Biochemist: The target is a phage tail tube protein from Burkholderiaceae: MAALNGRVILTVGGRRIATKESSARINIGGVEREPEVADDGSVHHRAKGIPGQIDVEILVPRGLKVKDIQDIEDTTIVAQADNGNTYVYRNAFTGKASEISEGRVQATFYGYCEEL

The starting nanobody, numbered sequentially, is: QVQLVESGGGSVQAGGSLRLSCVASGDTLSIFALGWFRQAPGKEREGVAALLKKGGMTYYADSVKGRFTVSLDNAKNTVYLQMNSLKPEDTALYYCAATLDKIGNPLRPSEFSYWGQGTQVTVSA

The predicted pose of the binder on its target:
Amino acid sequence: MAALNGRVILTVGGRRIATKESSARINIGGVEREPEVADDGSVHHRAKGIPGQIDVEILVPRGLKVKDIQDIEDTTIVAQADNGNTYVYRNAFTGKASEISEGRVQATFYGYCEEL
Amino acid sequence: QVQLVESGGGSVQAGGSLRLSCVASGDTLSIFALGWFRQAPGKEREGVAALLKKGGMTYYADSVKGRFTVSLDNAKNTVYLQMNSLKPEDTALYYCAATLDKIGNPLRPSEFSYWGQGTQVTVSA
């Protein structure tokens, strides 16, 4: 897990979501997947992404419920750090989302991570 | 309710390989994550490798990355841990674990509700 200092711009399913400053931690873990053989016998490679995790404290905006975050099953998450690094999590879903206080949620997202 | 039975432990010399198996039964369709944990004498149980059934994503402790591989055979409800380049410090009782709940850390033992009996792995110098 790498801590991201400063502000992180988090986009979940195309919607910008505010985060607590310096709350994001990123893990770009796992191993590359093996090639997959399709049912028709062709060989193709799954898009190269490494299983990853992002832990972050988010501020749930008006119009969204904590349950809307908890129920994410397949989306794209983009995390843009102040240092210019951008991380994209594909096929991302919520692992755990716990309300710390009204509107503040400690969230874990899993997904295939690529650093741009 | 999930039941887990590990197998495949044993004694090997350093540099050797072992493959652990864990057969899950019961409410296996509801499993969110499967993991391998280990406990050496006098130490706390620690996460080794885990797999999230959604997406097939895998996670590893830093100490085993590149040497261990976790995999799942859904047809057999069996999770495997392939352990290569074994070291004496890998000596431990290895547990298979599962959870039906969404979790925030797949390598943390407290996130898992169902546990096997453990299988011993001993690596001699």

Structural biologist: Every structure and outcome here is a prediction, with no measured affinity behind it.

Biochemist: What does T58A in the binder's CDR2 do?

Structural biologist: It is computed to be favorable and becomes the reference. Thr58 grazes target Gly30 and Pro51; alanine also brushes Gly29 and Val31. Elsewhere, binder Phe32 gains contact with target Tyr110, binder Lys65 meets target Gly29, and binder Ile103 forms a backbone-to-backbone hydrogen bond with target Lys96. The smaller side chain may let the surfaces settle closer.

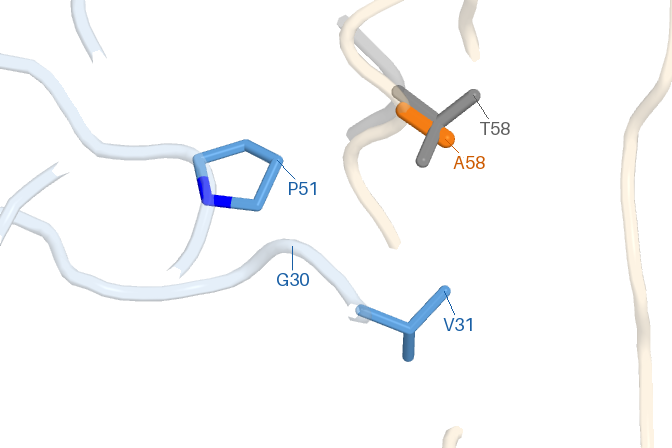
T58A, with the old side chain gray, the new one orange, and target Gly30, Val31 and Pro51 blue. In every panel, a dashed line is a polar contact in that particular model; the text goes by what most predictions agree on, which may be fewer bonds.

Biochemist: And F32L/I103F/G104P, across CDR1 and CDR3?

Structural biologist: That candidate is far inferior by the score, with no reliable placement. In the reference, Phe32 lies against target Phe93 and Tyr110, Ile103's backbone bonds to target Lys96 and Tyr110, and Gly104's to target Gln53. Proline could distort that backbone, but the mutations' effects cannot be separated.

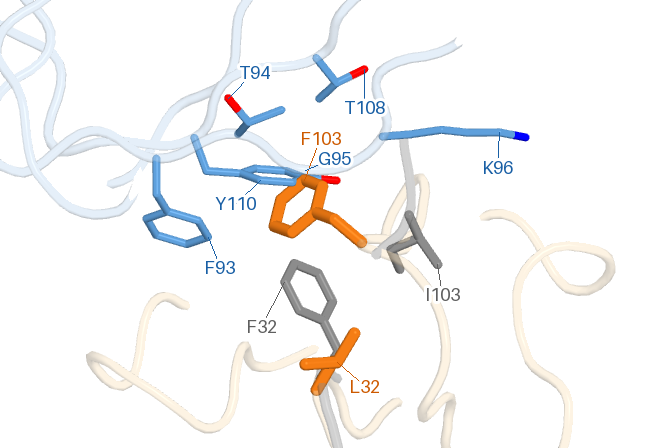
I103F and F32L overlaid on the reference pose, near target Phe93, Lys96 and Tyr110.

Biochemist: What about K102Q in CDR3?

Structural biologist: It is expected to hurt badly. Lys102 hydrogen-bonds to the backbone of target Gln70 and rests against Gly95; with glutamine, no convincing complex emerges. Lysine's reach and positive charge may both matter there.

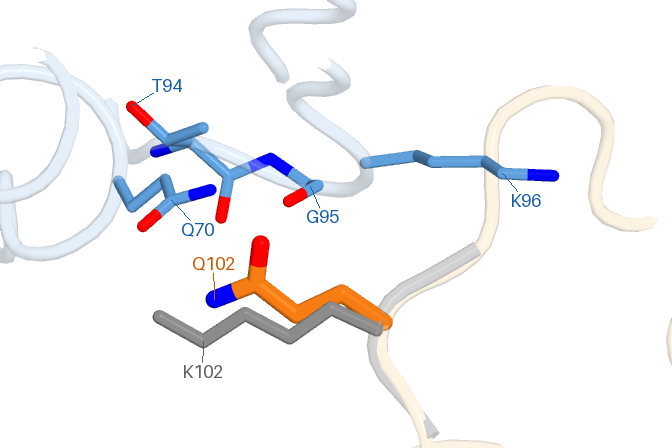
K102Q overlaid on the reference pose, near target Gln70 and Gly95.

Biochemist: How does G104A fare?

Structural biologist: It is much less likely to bind, by the model. Gly104's backbone bonds to target Gln53, whereas the alanine candidate has no dependable pose. An added methyl can restrict a loop, but the contacts don't explain so large a loss.

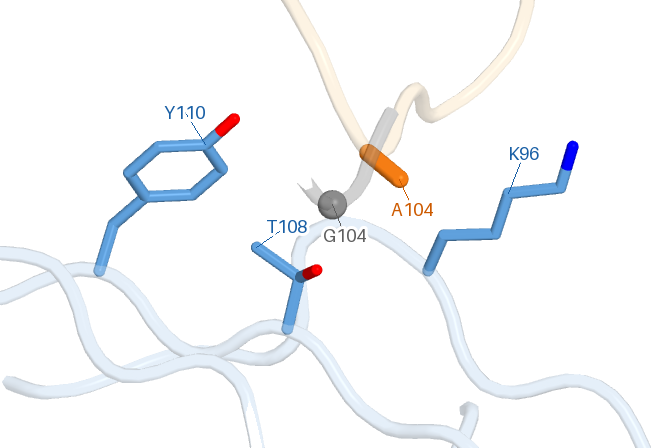
G104A beside target Lys96, Thr108 and Tyr110.

Biochemist: And L34M/M57L/G104S, with a mutation in each CDR?

Structural biologist: This is superior by the score, and all three join the reference. Binder position 34 has no consistent target contact before or after. Leu57 covers the same largely hydrophobic patch as methionine: target Pro51, Phe93, Tyr110, Gly111 and Tyr112. Ser104 keeps the backbone bond to target Gln53 and adds contact with Lys96. No single mutation can take the credit, though glycine is evidently not essential at 104.

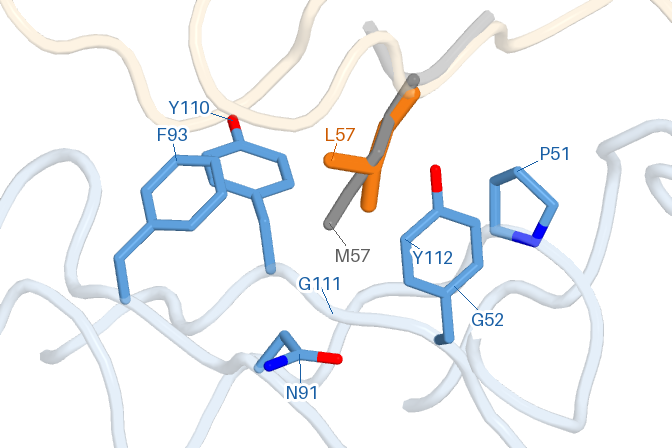
M57L among target Pro51, Phe93, Tyr110 and Tyr112.

Biochemist: What happens with L57E?

Structural biologist: It is computed to be strongly unfavorable. Leucine nestles among the target's proline and aromatic rings, while glutamate leaves the binder without a clear placement. Burying a negative charge there probably costs hydration that the patch cannot repay.

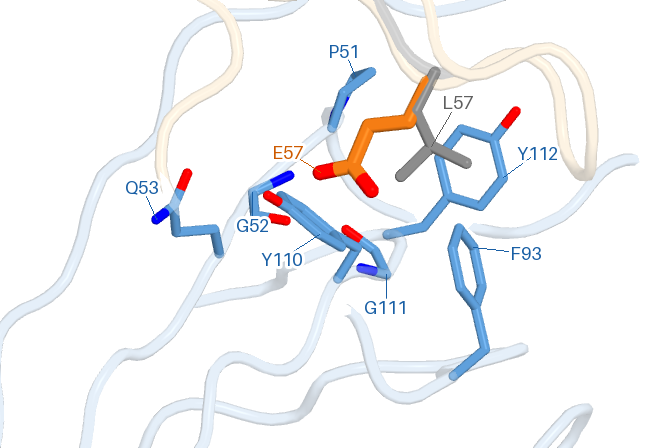
L57E overlaid on the reference pose, near target Pro51, Phe93 and Tyr110.

Biochemist: And I103M?

Structural biologist: By the model, binding becomes far less likely, and the pose is uncertain. Ile103 bonds to target Lys96 and Tyr110 through its backbone, which methionine shares. Perhaps isoleucine's branching near the backbone holds the loop in a suitable shape.

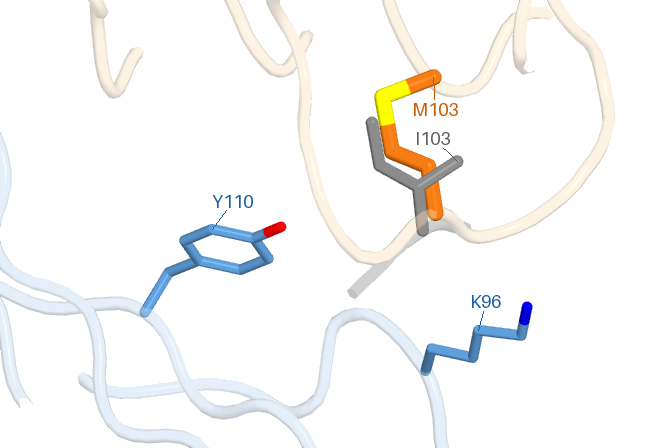
I103M beside target Lys96 and Tyr110.

Biochemist: How about I103G at the same position?

Structural biologist: It too is expected to hurt greatly, with no trustworthy pose to show those bonds. Glycine frees the backbone, so this also fits the idea that isoleucine braces the loop.

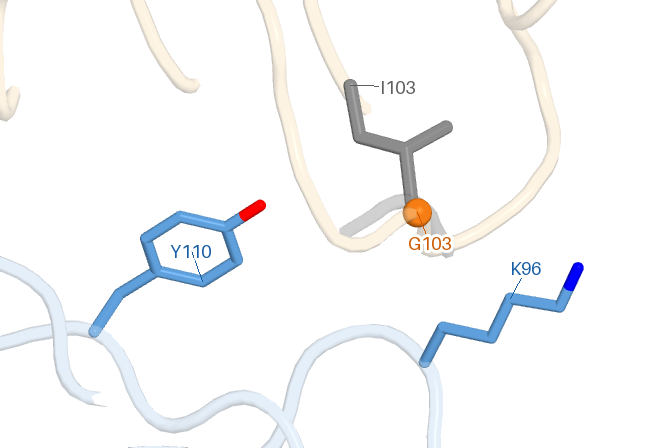
I103G overlaid on the reference pose, near target Lys96 and Tyr110.

Biochemist: What does Y59F do in CDR2?

Structural biologist: It is expected to help and is carried forward. Tyr59 sits against target Pro51, Gly52 and Tyr110 and hydrogen-bonds to Gly52's backbone. Phenylalanine loses the bond, keeps the packing and also meets target Gly29. The ring seems to be what counts; the hydroxyl's bond may not repay the cost of shedding water.

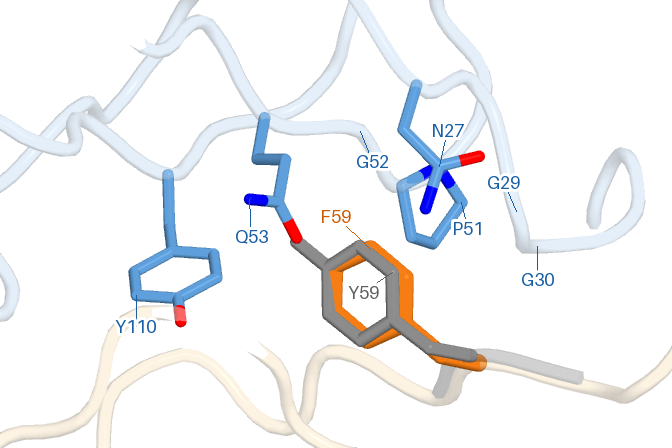
Y59F beside target Gly29, Pro51, Gly52 and Tyr110.

Biochemist: And G56R/L100K/S110D?

Structural biologist: By the score it is far inferior, and it cannot be placed reliably. Binder Gly56 in CDR2 skims target Tyr112, while Leu100 and Ser110 in CDR3 make no lasting target contact. Arginine might crowd the interface edge, or the new charges might disturb CDR3.

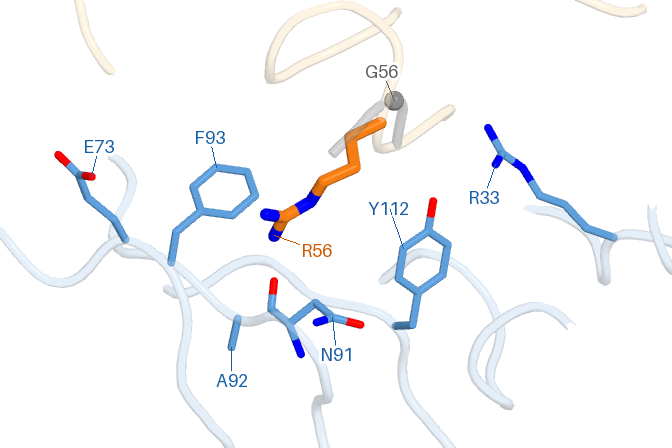
G56R overlaid on the reference pose, near target Arg33, Glu73 and Tyr112.

Biochemist: What about L57M/A58T/F59Y, restoring those starting residues?

Structural biologist: Together they are computed to be highly unfavorable. Yet Met57 covers the same patch, Thr58 loses only a light touch on target Gly29, and Tyr59 keeps its packing and regains the bond to target Gly52. These small differences don't account for the drop, but they show that an extra hydrogen bond need not improve a design.

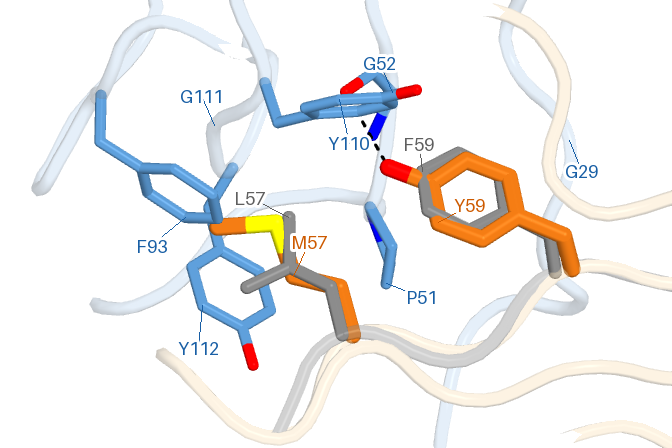
L57M and F59Y beside target Pro51, Gly52, Phe93 and Tyr110.

Biochemist: How does L52S/K54Y/F59L compare?

Structural biologist: It is much less likely to bind, by the model, and finds no settled pose. Binder Leu52 contacts target Phe93 and Tyr110; Lys54 lies against target Glu73 and Phe93, bonding to Glu73's backbone. The candidate gives up that leucine, the lysine's amine and the Phe59 ring at once, and any could matter.

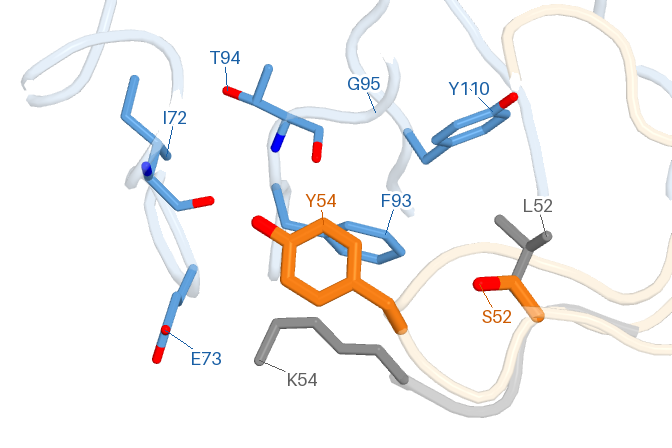
K54Y and L52S overlaid on the reference pose, near target Glu73, Phe93 and Tyr110.

Biochemist: And F32M/K102R/S104D?

Structural biologist: The combination is expected to hurt severely, leaving no credible complex. In the reference, Phe32 meets target Phe93, Lys102 bonds to target Gln70, and Ser104 to target Gln53. Methionine removes an aromatic pairing, arginine reshapes a positive group and aspartate adds negative charge; which is responsible is unresolved.

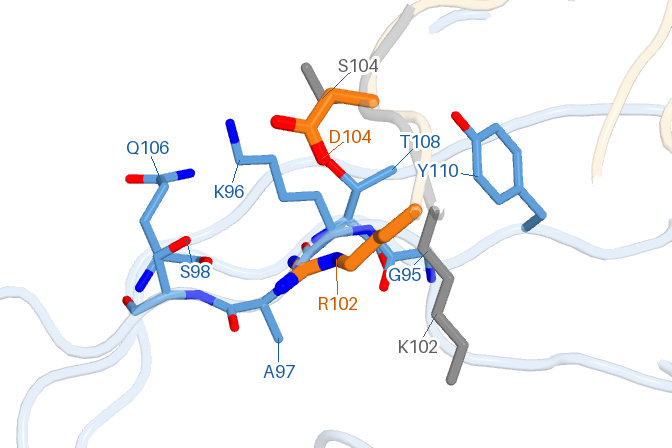
K102R and S104D overlaid on the reference pose, near target Gly95, Lys96 and Thr108.

Biochemist: What comes of G56D/L57F/I103L?

Structural biologist: It is greatly inferior by the score, with its placement in doubt. Aspartate brings charge near target Tyr112, phenylalanine may overfill Leu57's space, and leucine moves the branch point at binder position 103. That shift fits the bracing idea without isolating it.

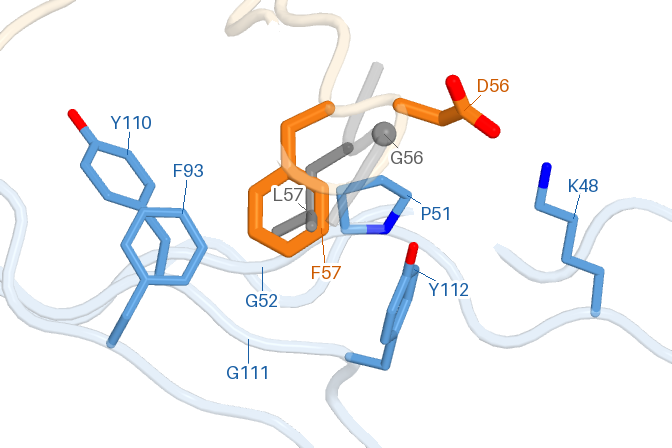
L57F and G56D beside target Pro51, Phe93 and Tyr112.

Biochemist: And K54I/K102W/N105W?

Structural biologist: This is computed to be very unfavorable, and no clear pose results. It removes the lysines that bond to the target backbone at Glu73 and Gln70, and adds bulk where binder Asn105 only brushes target Tyr110. Lost polar anchors and crowding are both plausible causes.

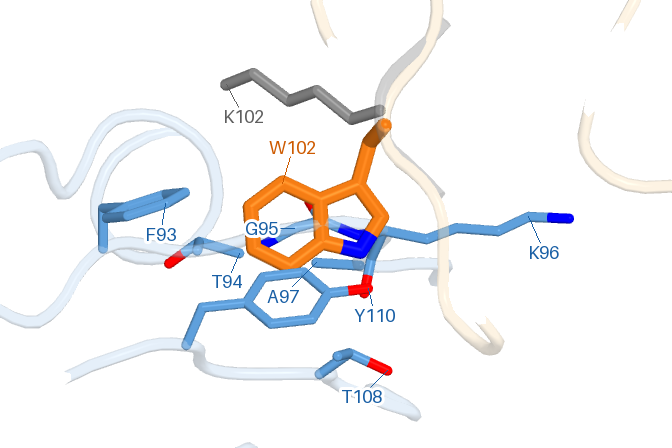
K102W overlaid on the reference pose, near target Thr94, Gly95 and Lys96.

Biochemist: What does L52W do?

Structural biologist: It makes binding far less likely, by the model. Binder Leu52 fits against target Phe93 and Tyr110, whereas tryptophan yields no dependable arrangement. Its double ring is probably too large for that space.

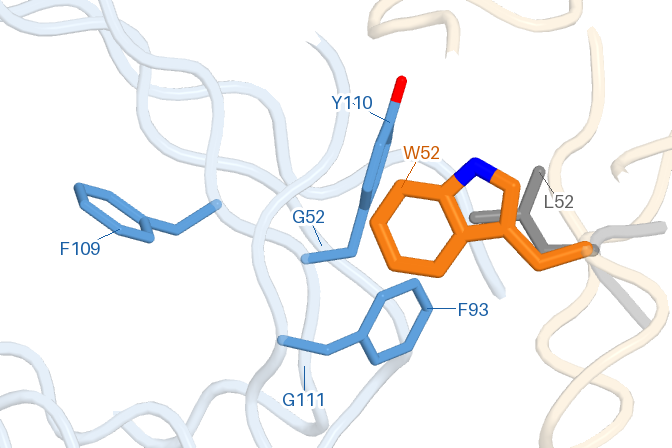
L52W overlaid on the reference pose, near target Phe93 and Tyr110.

Biochemist: Which design is best overall?

Structural biologist: The one carrying L34M/M57L/T58A/Y59F/G104S. It is far superior to the start by the score, with moderate confidence in its predicted interface. Its sequence is: QVQLVESGGGSVQAGGSLRLSCVASGDTLSIFAMGWFRQAPGKEREGVAALLKKGGLAFYADSVKGRFTVSLDNAKNTVYLQMNSLKPEDTALYYCAATLDKISNPLRPSEFSYWGQGTQVTVSA

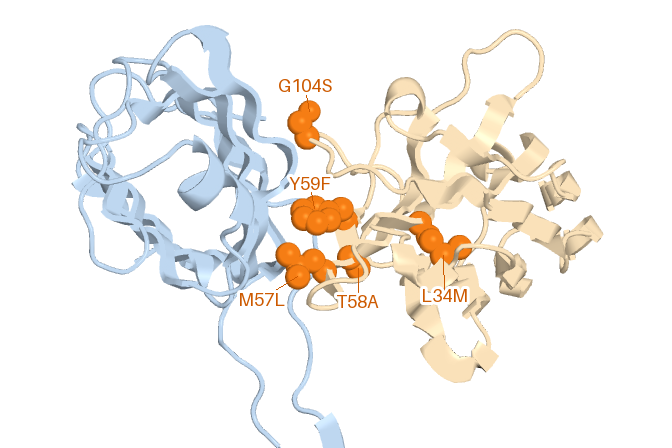
The final complex, with the target pale blue, the binder pale orange and side chains that differ from the start as orange spheres.

Biochemist: So what does this target want from a binder?

Structural biologist: The predictions favor closely fitted hydrophobic side chains over target Pro51, Phe93, Tyr110 and Tyr112. The binder supplies Phe32, Leu52, Leu57, Phe59 and Pro106, with a small alanine at 58. At the edge, its framework Tyr60 and Lys65 touch target Val31, and Tyr60 pairs backbones with target Gly29.

Around that patch they favor polar anchors: binder Lys54 and Lys102 reach the target backbone at Glu73 and Gln70, while binder Gly55, Ile103 and Ser104 hydrogen-bond through their own backbones. Isoleucine is preferred at 103; Ser104, Leu57 and Met34 are supported as a group.

The single mutations argue against negative charge at binder position 57, great bulk at 52, glutamine at 102, methionine or glycine at 103, and alanine at 104.